# Designing a minibinder against a Methanobacteriales UspA domain protein

The binder covers two stretches of this UspA domain-containing protein. One is largely helical, with hydrophobic side chains beside a run of acidic ones. The other is a loop and helix offering leucine and phenylalanine among basic residues.

Target sequence: MHKKILLPTDGSENAIKAGEHAISLADMSGAEIIILNVIDTSYLDAIPQPEVREDVDEELRNDMKNAVKKFEETIEENQCSGTCKNINFKVLLKEGNPADVILKTIDDEGIDQVIMGKSGKQGLEKFLLGRTTDKIVKESKVPVNVIS

Starting binder, 94 residues: DEERRRRLHLLMYLIAKRFLRISKKELPPEQAKKVEKYINKLTDLFAEADDADDDKFRKIVKEFLEKAKEVLEILGPKYAEDFEEYFKEAEKAL

This is the structural model for those sequences.
Amino acid sequence: MHKKILLPTDGSENAIKAGEHAISLADMSGAEIIILNVIDTSYLDAIPQPEVREDVDEELRNDMKNAVKKFEETIEENQCSGTCKNINFKVLLKEGNPADVILKTIDDEGIDQVIMGKSGKQGLEKFLLGRTTDKIVKESKVPVNVIS
Amino acid sequence: DEERRRRLHLLMYLIAKRFLRISKKELPPEQAKKVEKYINKLTDLFAEADDADDDKFRKIVKEFLEKAKEVLEILGPKYAEDFEEYFKEAEKAL
């Protein structure tokens, strides 16, 4: 059975579905869920005007807070329904290139499995995970379950 | 190239997110609905940009900015200076 599940999340519908799957798996196995939100800072320095750069950073951080909030609400809904009882979880907030940060976190936290939402061409919220899913599936040393 | 495209992605993201926040917090519900409709169209337009060649990408960004200026007219002059700076930065990257 898997001991630690990495759950990258951007608050999207697919990420919420991935969270529900991770909760179900952790409930059955006793695994810990590591919730990871990555603020993609790869190209912020490319915006020359500092005030605009700060405005982008603010919106990215607001999206991070919303993504974490949505997962916490999902946990509360499952606990209130009696579906899951003892979910161990930890929230990690990191900055950088999402694929690189996720792959590094797999090693740093001793992750046994990744559960993540399918990347799509949906709205501007894809900026948190973007096209990261394809790279993680190709390069991960642990199993990756992509939920759509 | 890739840095320019990503810069433009971040600027369009900023514009759209700020429009959504303003529409939800400061506009009457019917006006907010109209703004959200425009933003959904902007979002769909931008989602097609990832696979576009450079000529198509530039056309998509130009259309995005044109429609974003229409949304700014709906929001009113209170917000004009902030968004004009965002438009300026996007046009510099084109």
């Amino acid at each position: 059975m898997h001991k630690k599940i990495l759950l990258p999340t951007d608050g999207s519908e697919n990420a919420i579905k991935a969270g529900e799957h991770a909760i179900s798996l952790a409930d059955m196995s006793g695994a810990e869920i590591i919730i990871l939100n990555v603020i993609d800072t790869s190209y912020l320095d490319a915006i020359p005007q500092p005030e605009v750069r700060e405005d982008v950073d603010e919106e990215l951080r607001n999206d991070m807070k919303n993504a974490v909030k949505k997962f916490e609400e999902t946990i509360e809904e499952n606990q209130c329904s009696g579906t899951c009882k003892n979910i161990n979880f930890k929230v990690l907030l990191k900055e950088g290139n999402p694929a690189d940060v996720i792959l590094k976190t797999i090693d740093d936290e001793g992750i046994d499995q990744v559960i993540m939402g399918k990347s799509g061409k949906q709205g501007l919220e894809k900026f948190l995970l973007g096209r990261t899913t394809d790279k993680i599936v190709k390069e991960s040393k642990v199993p990756v379950n992509v939920i759509s | 190239d890739e840095e320019r495209r990503r810069r433009l992605h971040l600027l369009m993201y900023l514009i759209a997110k700020r429009f959504l926040r303003i529409s939800k917090k400061e506009l009457p519900p019917e006006q907010a609905k109209k703004v959200e409709k425009y933003i959904n169209k902007l979002t769909d337009l931008f989602a097609e940009a990832d696979d576009a060649d450079d000529d198509k990408f530039r056309k998509i960004v130009k259309e995005f900015l044109e429609k974003a200026k229409e949304v700014l007219e709906i929001l009113g002059p209170k917000y004009a200076e902030d968004f004009e700076e965002y438009f300026k930065e996007a046009e510099k990257a084109l």

The binder's helix 1 lies along the target from Tyr43 to Asp63 and also reaches Leu124 and Phe127. Helix 2 faces the target from Gly123 to Arg131, while helix 4 meets its Gln49, Val52 and Asp55. Every structure and outcome here is a computer prediction of binding, not a measurement. All substitutions are in the binder, and each design is built from, and compared with, the best design so far.

## Helix 1 and its flanking contacts

What happens when L10M, T43L and D51E are combined? The calculation strongly disfavors them. Originally, binder Leu10 rests against target Tyr43, Ile47 and Val56, binder Thr43 touches target Gly123, and binder Asp51 forms a salt bridge with target Arg131. The longer side chains may fit poorly, but the variant has no reliable placement to show which matters.

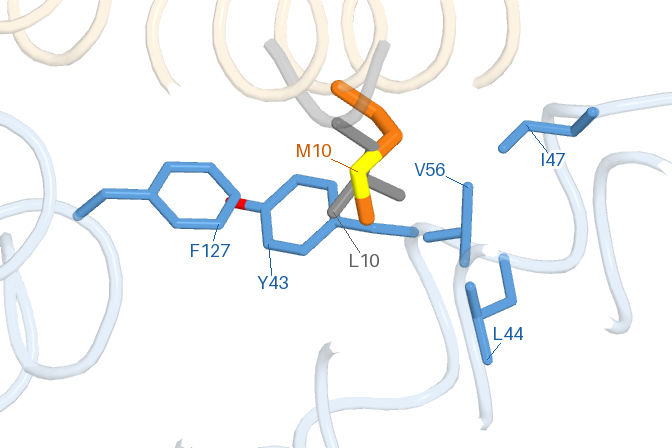
L10M near target Tyr43, Ile47 and Val56, with the old side chain gray, the new one orange and target residues blue. Throughout, dashed lines are the polar contacts of just the one model drawn; the description keeps to bonds found in a majority of the models.

How do R6K and R7E fare? The pair is favored by the calculation and carried forward. Binder Lys6 gives up arginine's salt bridge to target Asp40, keeps Tyr43 and adds Ala46. Binder Glu7 loses a hydrogen bond to the target's Ala46 backbone but extends its packing from Ala46 and Ile47 to Pro48. Closer packing, or less repulsion within the binder's arginine-rich helix, may outweigh the lost bonds.

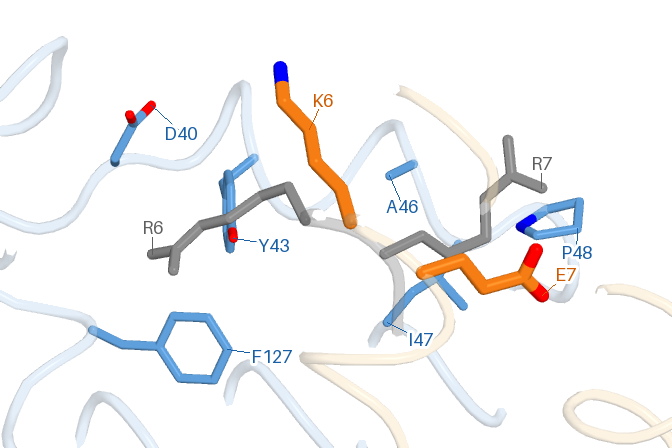
R7E and R6K beside target Asp40, Tyr43, Ala46, Ile47 and Pro48.

What follows from K17E with D51W? This design is expected to be a much weaker binder, and the model cannot position it confidently. Binder Lys17 had paired with target Asp63, and binder Asp51 with target Arg131. Neither replacement can form the same salt bridge, and glutamate would bring negative charge to an acidic patch.

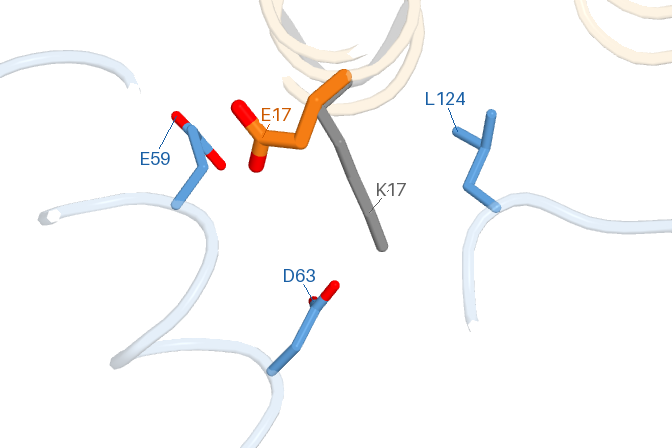
K17E overlaid on the earlier design's pose, near target Glu59, Asp63 and Leu124.

Do H9I and E89H alter the prediction? They leave it about the same and are not kept. Binder Ile9 trades histidine's contact with target Phe127 for Tyr43 and Leu124, while binder His89 adds a hydrogen bond to target Gln49. Binder Tyr13, Ala16 and Lys17 lose touch with target Leu124, so gains and losses may cancel.

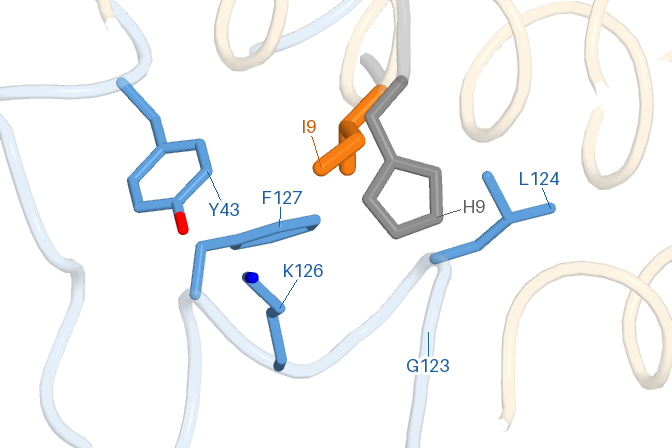
H9I among target Tyr43, Leu124 and Phe127.

## The hydrophobic center and its rim

What is the effect of L10F with F46A? The pair is heavily disfavored by the calculation, with no dependable binding arrangement. Binder Leu10 had nestled against target Tyr43, Ile47 and Phe127, and binder Phe46 against target Leu124, Lys126 and Phe127. A ring might crowd the first site, while alanine probably leaves a gap at the second.

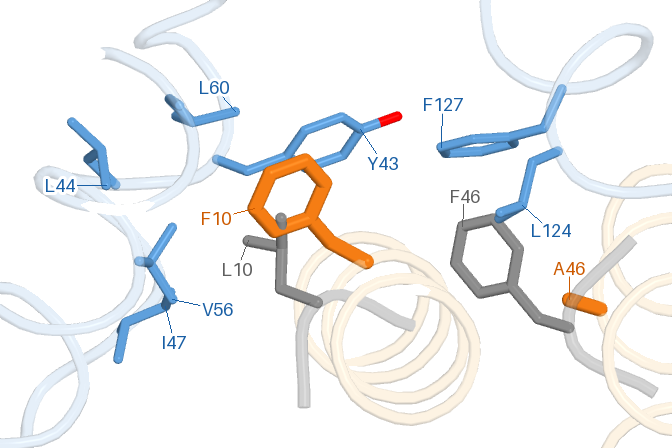
L10F and F46A with target Tyr43, Ile47, Leu124 and Phe127.

Where do K6L and Y13V lead? They yield a much weaker predicted binder whose placement is uncertain. Binder Lys6 had lain against target Tyr43 and Ala46. Binder Tyr13 had covered target Leu60, Leu124 and Phe127 while hydrogen bonding to Asp63 and the Glu59 backbone. Valine lacks both that reach and the hydroxyl, making it a plausible cause, though it is not tested alone.

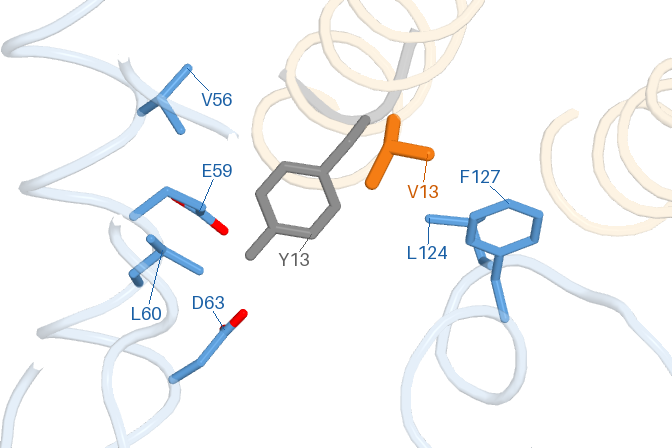
Y13V facing target Glu59, Leu60, Asp63 and Phe127.

How does the model judge K17F and E85Q? It strongly disfavors them and finds no convincing complex. Phenylalanine cannot replace binder Lys17's salt bridge with target Asp63. Binder Glu85 had hydrogen bonded to target Gln49 while sitting near the like-charged Glu51. Glutamine seems a mild change there, so suspicion falls on the lost lysine.

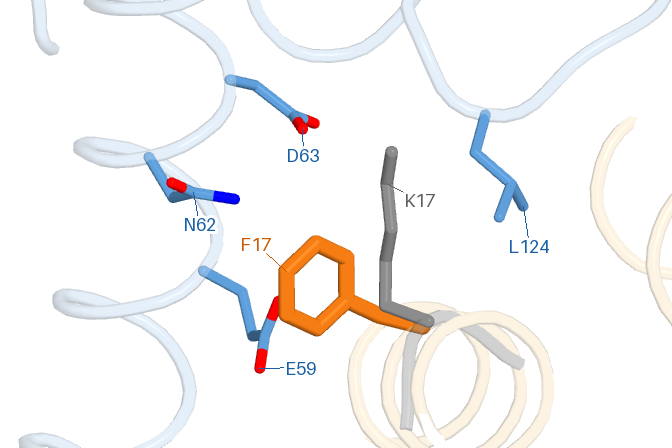
K17F superimposed on the earlier design's pose, beside target Glu59, Asp63 and Leu124.

What about K6D, L10H and E85F together? Far weaker binding is expected, and the new contacts cannot be trusted. Binder position 6 turns negative beside target Tyr43 and Ala46, and position 85 loses the ability to hydrogen bond with target Gln49. At binder position 10, a polar ring replaces the leucine against target Ile47 and Phe127, probably a poor match for those greasy neighbors.

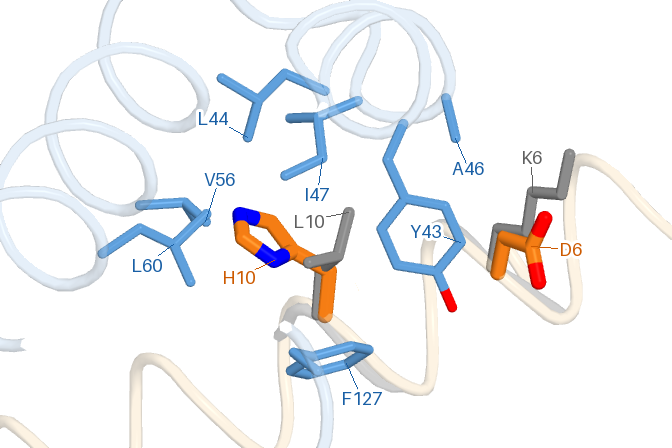
L10H and K6D on the earlier design's pose, near target Tyr43, Ala46, Ile47 and Phe127.

What comes of Y13A with F46Y? The calculation disfavors them by a wide margin and cannot settle on a placement. Alanine strips away binder Tyr13's ring and its hydrogen bonding to target Glu59 and Asp63. Tyrosine adds a hydroxyl where binder Phe46 met the nonpolar target Leu124 and Phe127. Either could be costly.

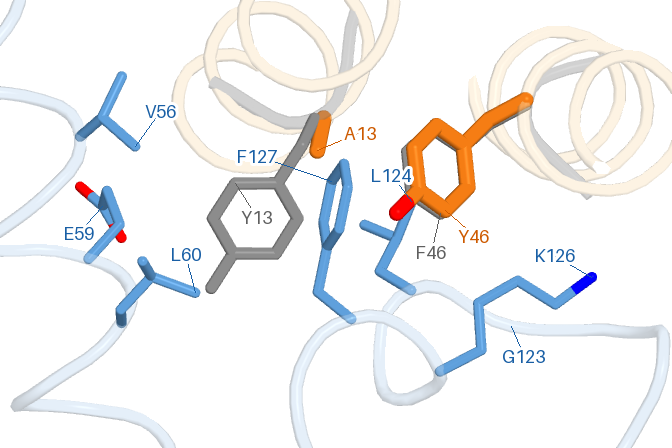
Y13A and F46Y laid onto the earlier design's pose, with target Glu59, Leu60, Leu124 and Phe127.

Do D50E and E89L make a difference? Predicted binding is essentially unchanged, and neither is retained. Binder Glu50 loses aspartate's salt bridge with target Lys126 and only grazes Gly130 and Arg131. Binder Leu89 keeps contact with target Gln49 and adds Val52, a hydrophobic gain that may offset the loss.

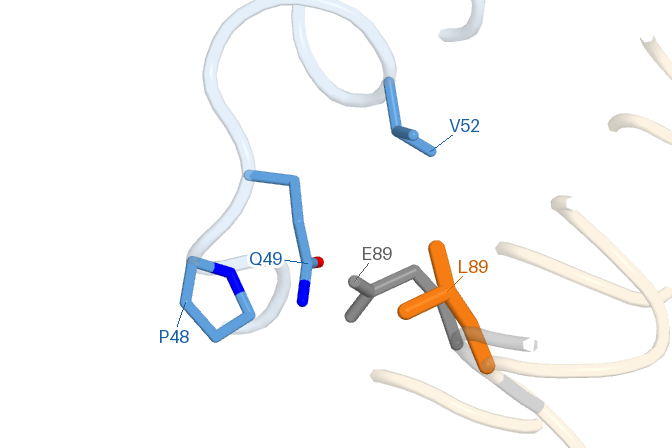
E89L next to target Pro48, Gln49 and Val52.

## Around the target's Tyr43, Ile47 and Phe127

How do H9R, L10A and A47V perform? This design is expected to be a stronger binder and becomes the best design so far. Binder Arg9 hydrogen bonds to target Tyr43, whereas histidine had leaned on Phe127. Binder Ala10 touches target Ile47 and Val56, giving up leucine's contacts with Tyr43 and Phe127. Binder Val47 meets target Lys121 in place of a backbone hydrogen bond to Lys126, and binder Lys6 gains a hydrogen bond to target Ser42. The small alanine may let helix 1 settle differently, but no substitution can be credited alone.

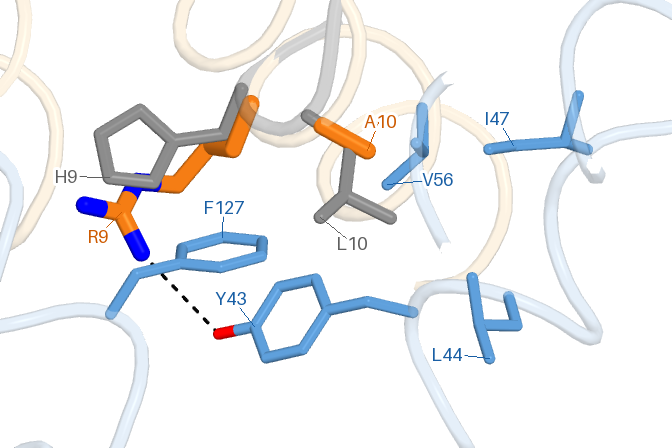
L10A and H9R beside target Tyr43, Ile47, Val56 and Phe127.

What results from A10L with K17M? The pair is sharply disfavored by the calculation, leaving no credible bound structure. Leucine restores bulk where binder Ala10 met target Ile47 and Val56, and methionine removes the charge that paired binder Lys17 with target Asp63. Since earlier designs accommodate leucine, the missing charge is the likelier cause, although the new Arg9 could change the fit.

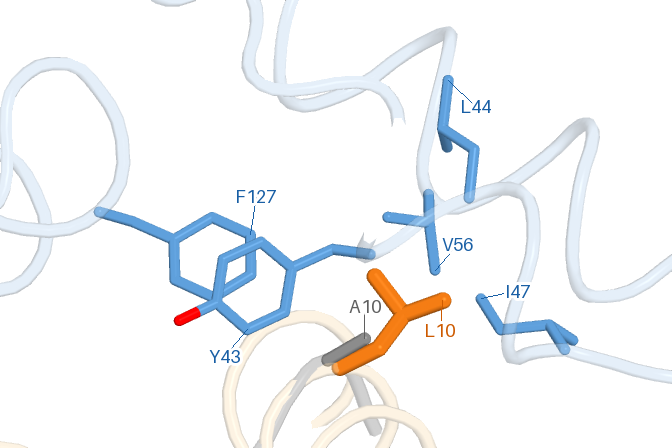
A10L placed on the earlier design's pose, near target Tyr43, Ile47 and Val56.

How do K6Q and E7H compare? They give a much weaker predicted binder. Binder Gln6 stays against target Tyr43 but loses lysine's packing and hydrogen bond with Ser42. Binder His7 touches the same target residues as glutamate: Ala46, Ile47 and Pro48. These modest contact changes do not explain so large a drop.

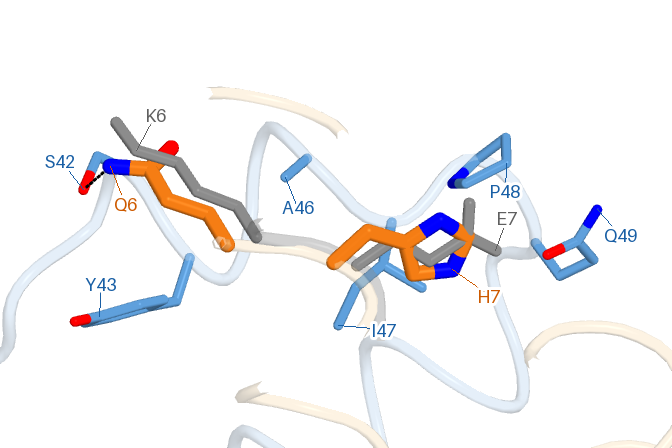
E7H and K6Q along target Ser42, Tyr43, Ala46, Ile47 and Pro48.

What do K6N, A10V and V47T do? Together they are strongly disfavored by the calculation. Binder Asn6 leaves target Ser42 and Tyr43 and merely brushes Ala46. Binder Val10 adds target Tyr43 and Phe127, while binder Thr47 shifts from target Lys121 to Gln122, Gly123 and Lys126. Meanwhile binder Tyr13 loses its hydrogen bond to the target's Glu59 backbone, and binder Asp50 its salt bridge to target Arg131. The new contacts may come at the price of a displaced interface.

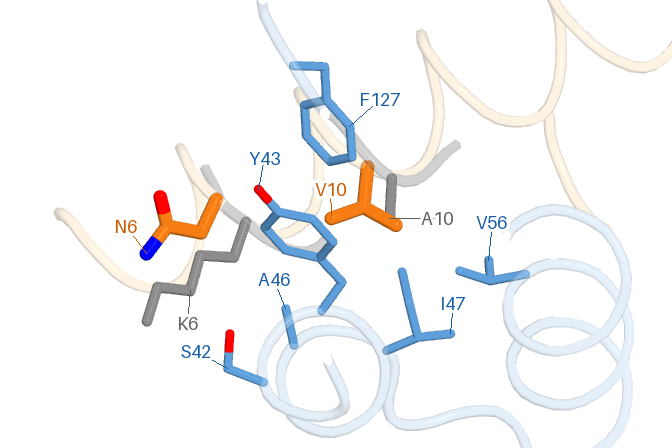
A10V and K6N with target Ser42, Tyr43, Ala46, Ile47 and Val56.

## Helix 2 and the edges of the interface

What is predicted for F46W with D50E? This design is expected to be a weaker binder. Binder Trp46 covers target Leu124 and Phe127 just as phenylalanine does, but binder Glu50 forfeits aspartate's salt bridges with target Lys126 and Arg131. D50E appeared earlier without a net penalty, so the cost could lie in tryptophan's bulk, the Arg131 pairing now at stake, or the absence of E89L.

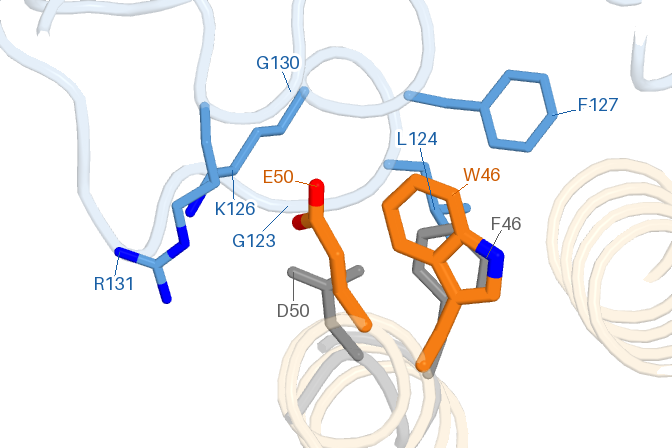
F46W and D50E facing target Leu124, Lys126, Phe127 and Arg131.

How does K17M fare alongside V47W? Binding is predicted to be far weaker, and the model offers no firm placement. Tryptophan may be too large where binder Val47 met target Lys121. Methionine again removes binder Lys17's salt bridge with target Asp63. Every design replacing that lysine fares badly in the calculation, though each has another substitution too.

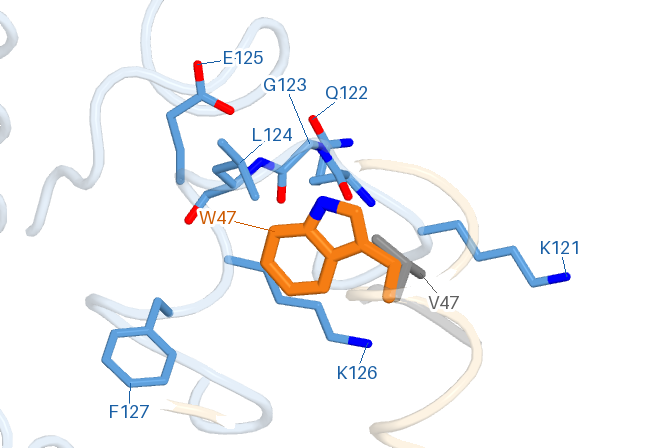
V47W overlaid on the earlier design's pose, near target Lys121, Gly123 and Lys126.

What do E3R and E85I bring? The calculation favors them, and both are carried forward. Binder Glu3 had only skimmed target Asp45 and Ala46, whereas Arg3 lies against Ala46 and hydrogen bonds to its backbone. Binder Ile85 keeps target Val52, adds Gln49 and removes a negative charge near Glu51. Better packing and less repulsion plausibly both contribute.

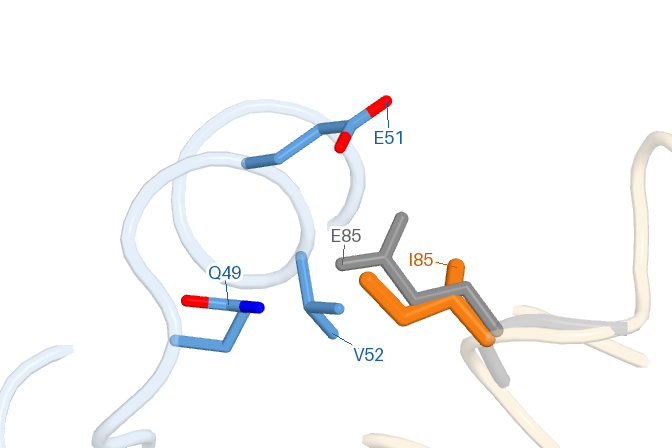
E85I beside target Gln49, Glu51 and Val52.

What happens with A10G and D50G? A weaker binder is expected. Binder Gly10 loses alanine's packing against target Ile47 and scarcely reaches Val56 or Phe127. Binder Gly50 has no lasting contact in place of the salt bridges to target Lys126 and Arg131, and binder Arg9 loses its hydrogen bond to target Tyr43. Glycine's flexibility may also loosen both helices.

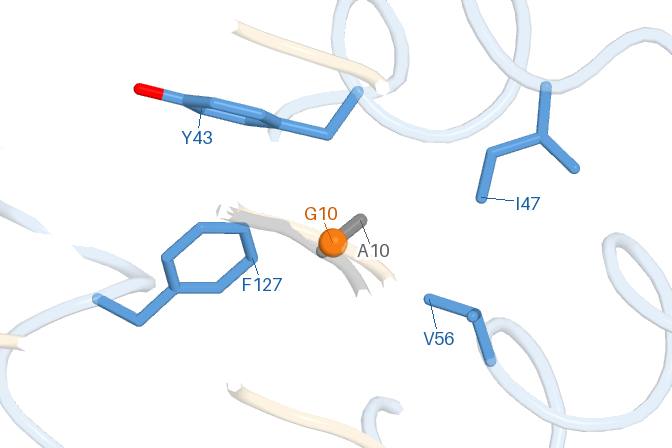
A10G near target Tyr43, Ile47, Val56 and Phe127.

## What the target wants from a binder

The best design overall carries E3R, R6K, R7E, H9R, L10A, A47V and E85I. It is expected to bind much more strongly than the starting design, and its interface is modelled with confidence.

Final sequence: DERRRKELRALMYLIAKRFLRISKKELPPEQAKKVEKYINKLTDLFVEADDADDDKFRKIVKEFLEKAKEVLEILGPKYAEDFEIYFKEAEKAL

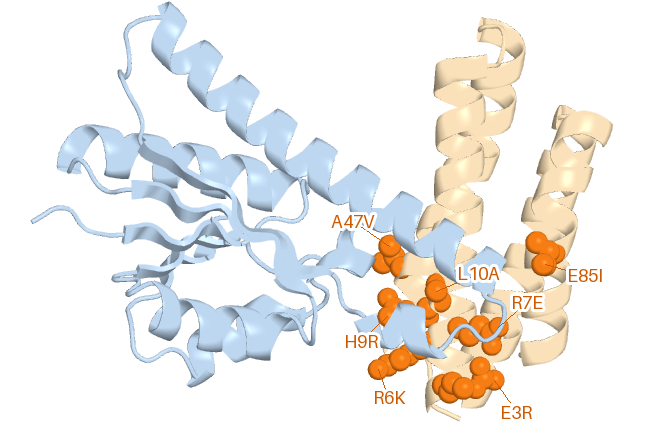
The final complex, with the target pale blue, the binder pale orange and side chains that differ from the start as orange spheres.

Because substitutions come in groups, the lessons for single positions are inferences. At the center, the predictions favor binder Tyr13, with its ring on target Leu60 and Phe127 and a hydrogen bond to Asp63, and binder Phe46 on target Leu124 and Phe127. Alanine suits binder position 10 in the company of Arg9 and Val47, although leucine is tolerated in the earlier designs.

Around this center, they favor complementary charges. Binder Lys17 pairs with target Asp63, and binder Asp50 and Asp51 face the target's basic Lys126 and Arg131. Binder Arg18 and Arg21, never varied, engage the acidic patch around target Glu59. At the edges, the preferred design has long, basic side chains at binder positions 3, 6 and 9 for hydrogen bonds, Glu7 beside target Pro48, and hydrophobic Ile85 on target Val52.

The predictions discourage removing Lys17's charge, shrinking Tyr13, or replacing Lys6 or Phe46. They also weigh against rings or glycine at binder position 10, and against giving up Asp50's salt bridges with nothing in return.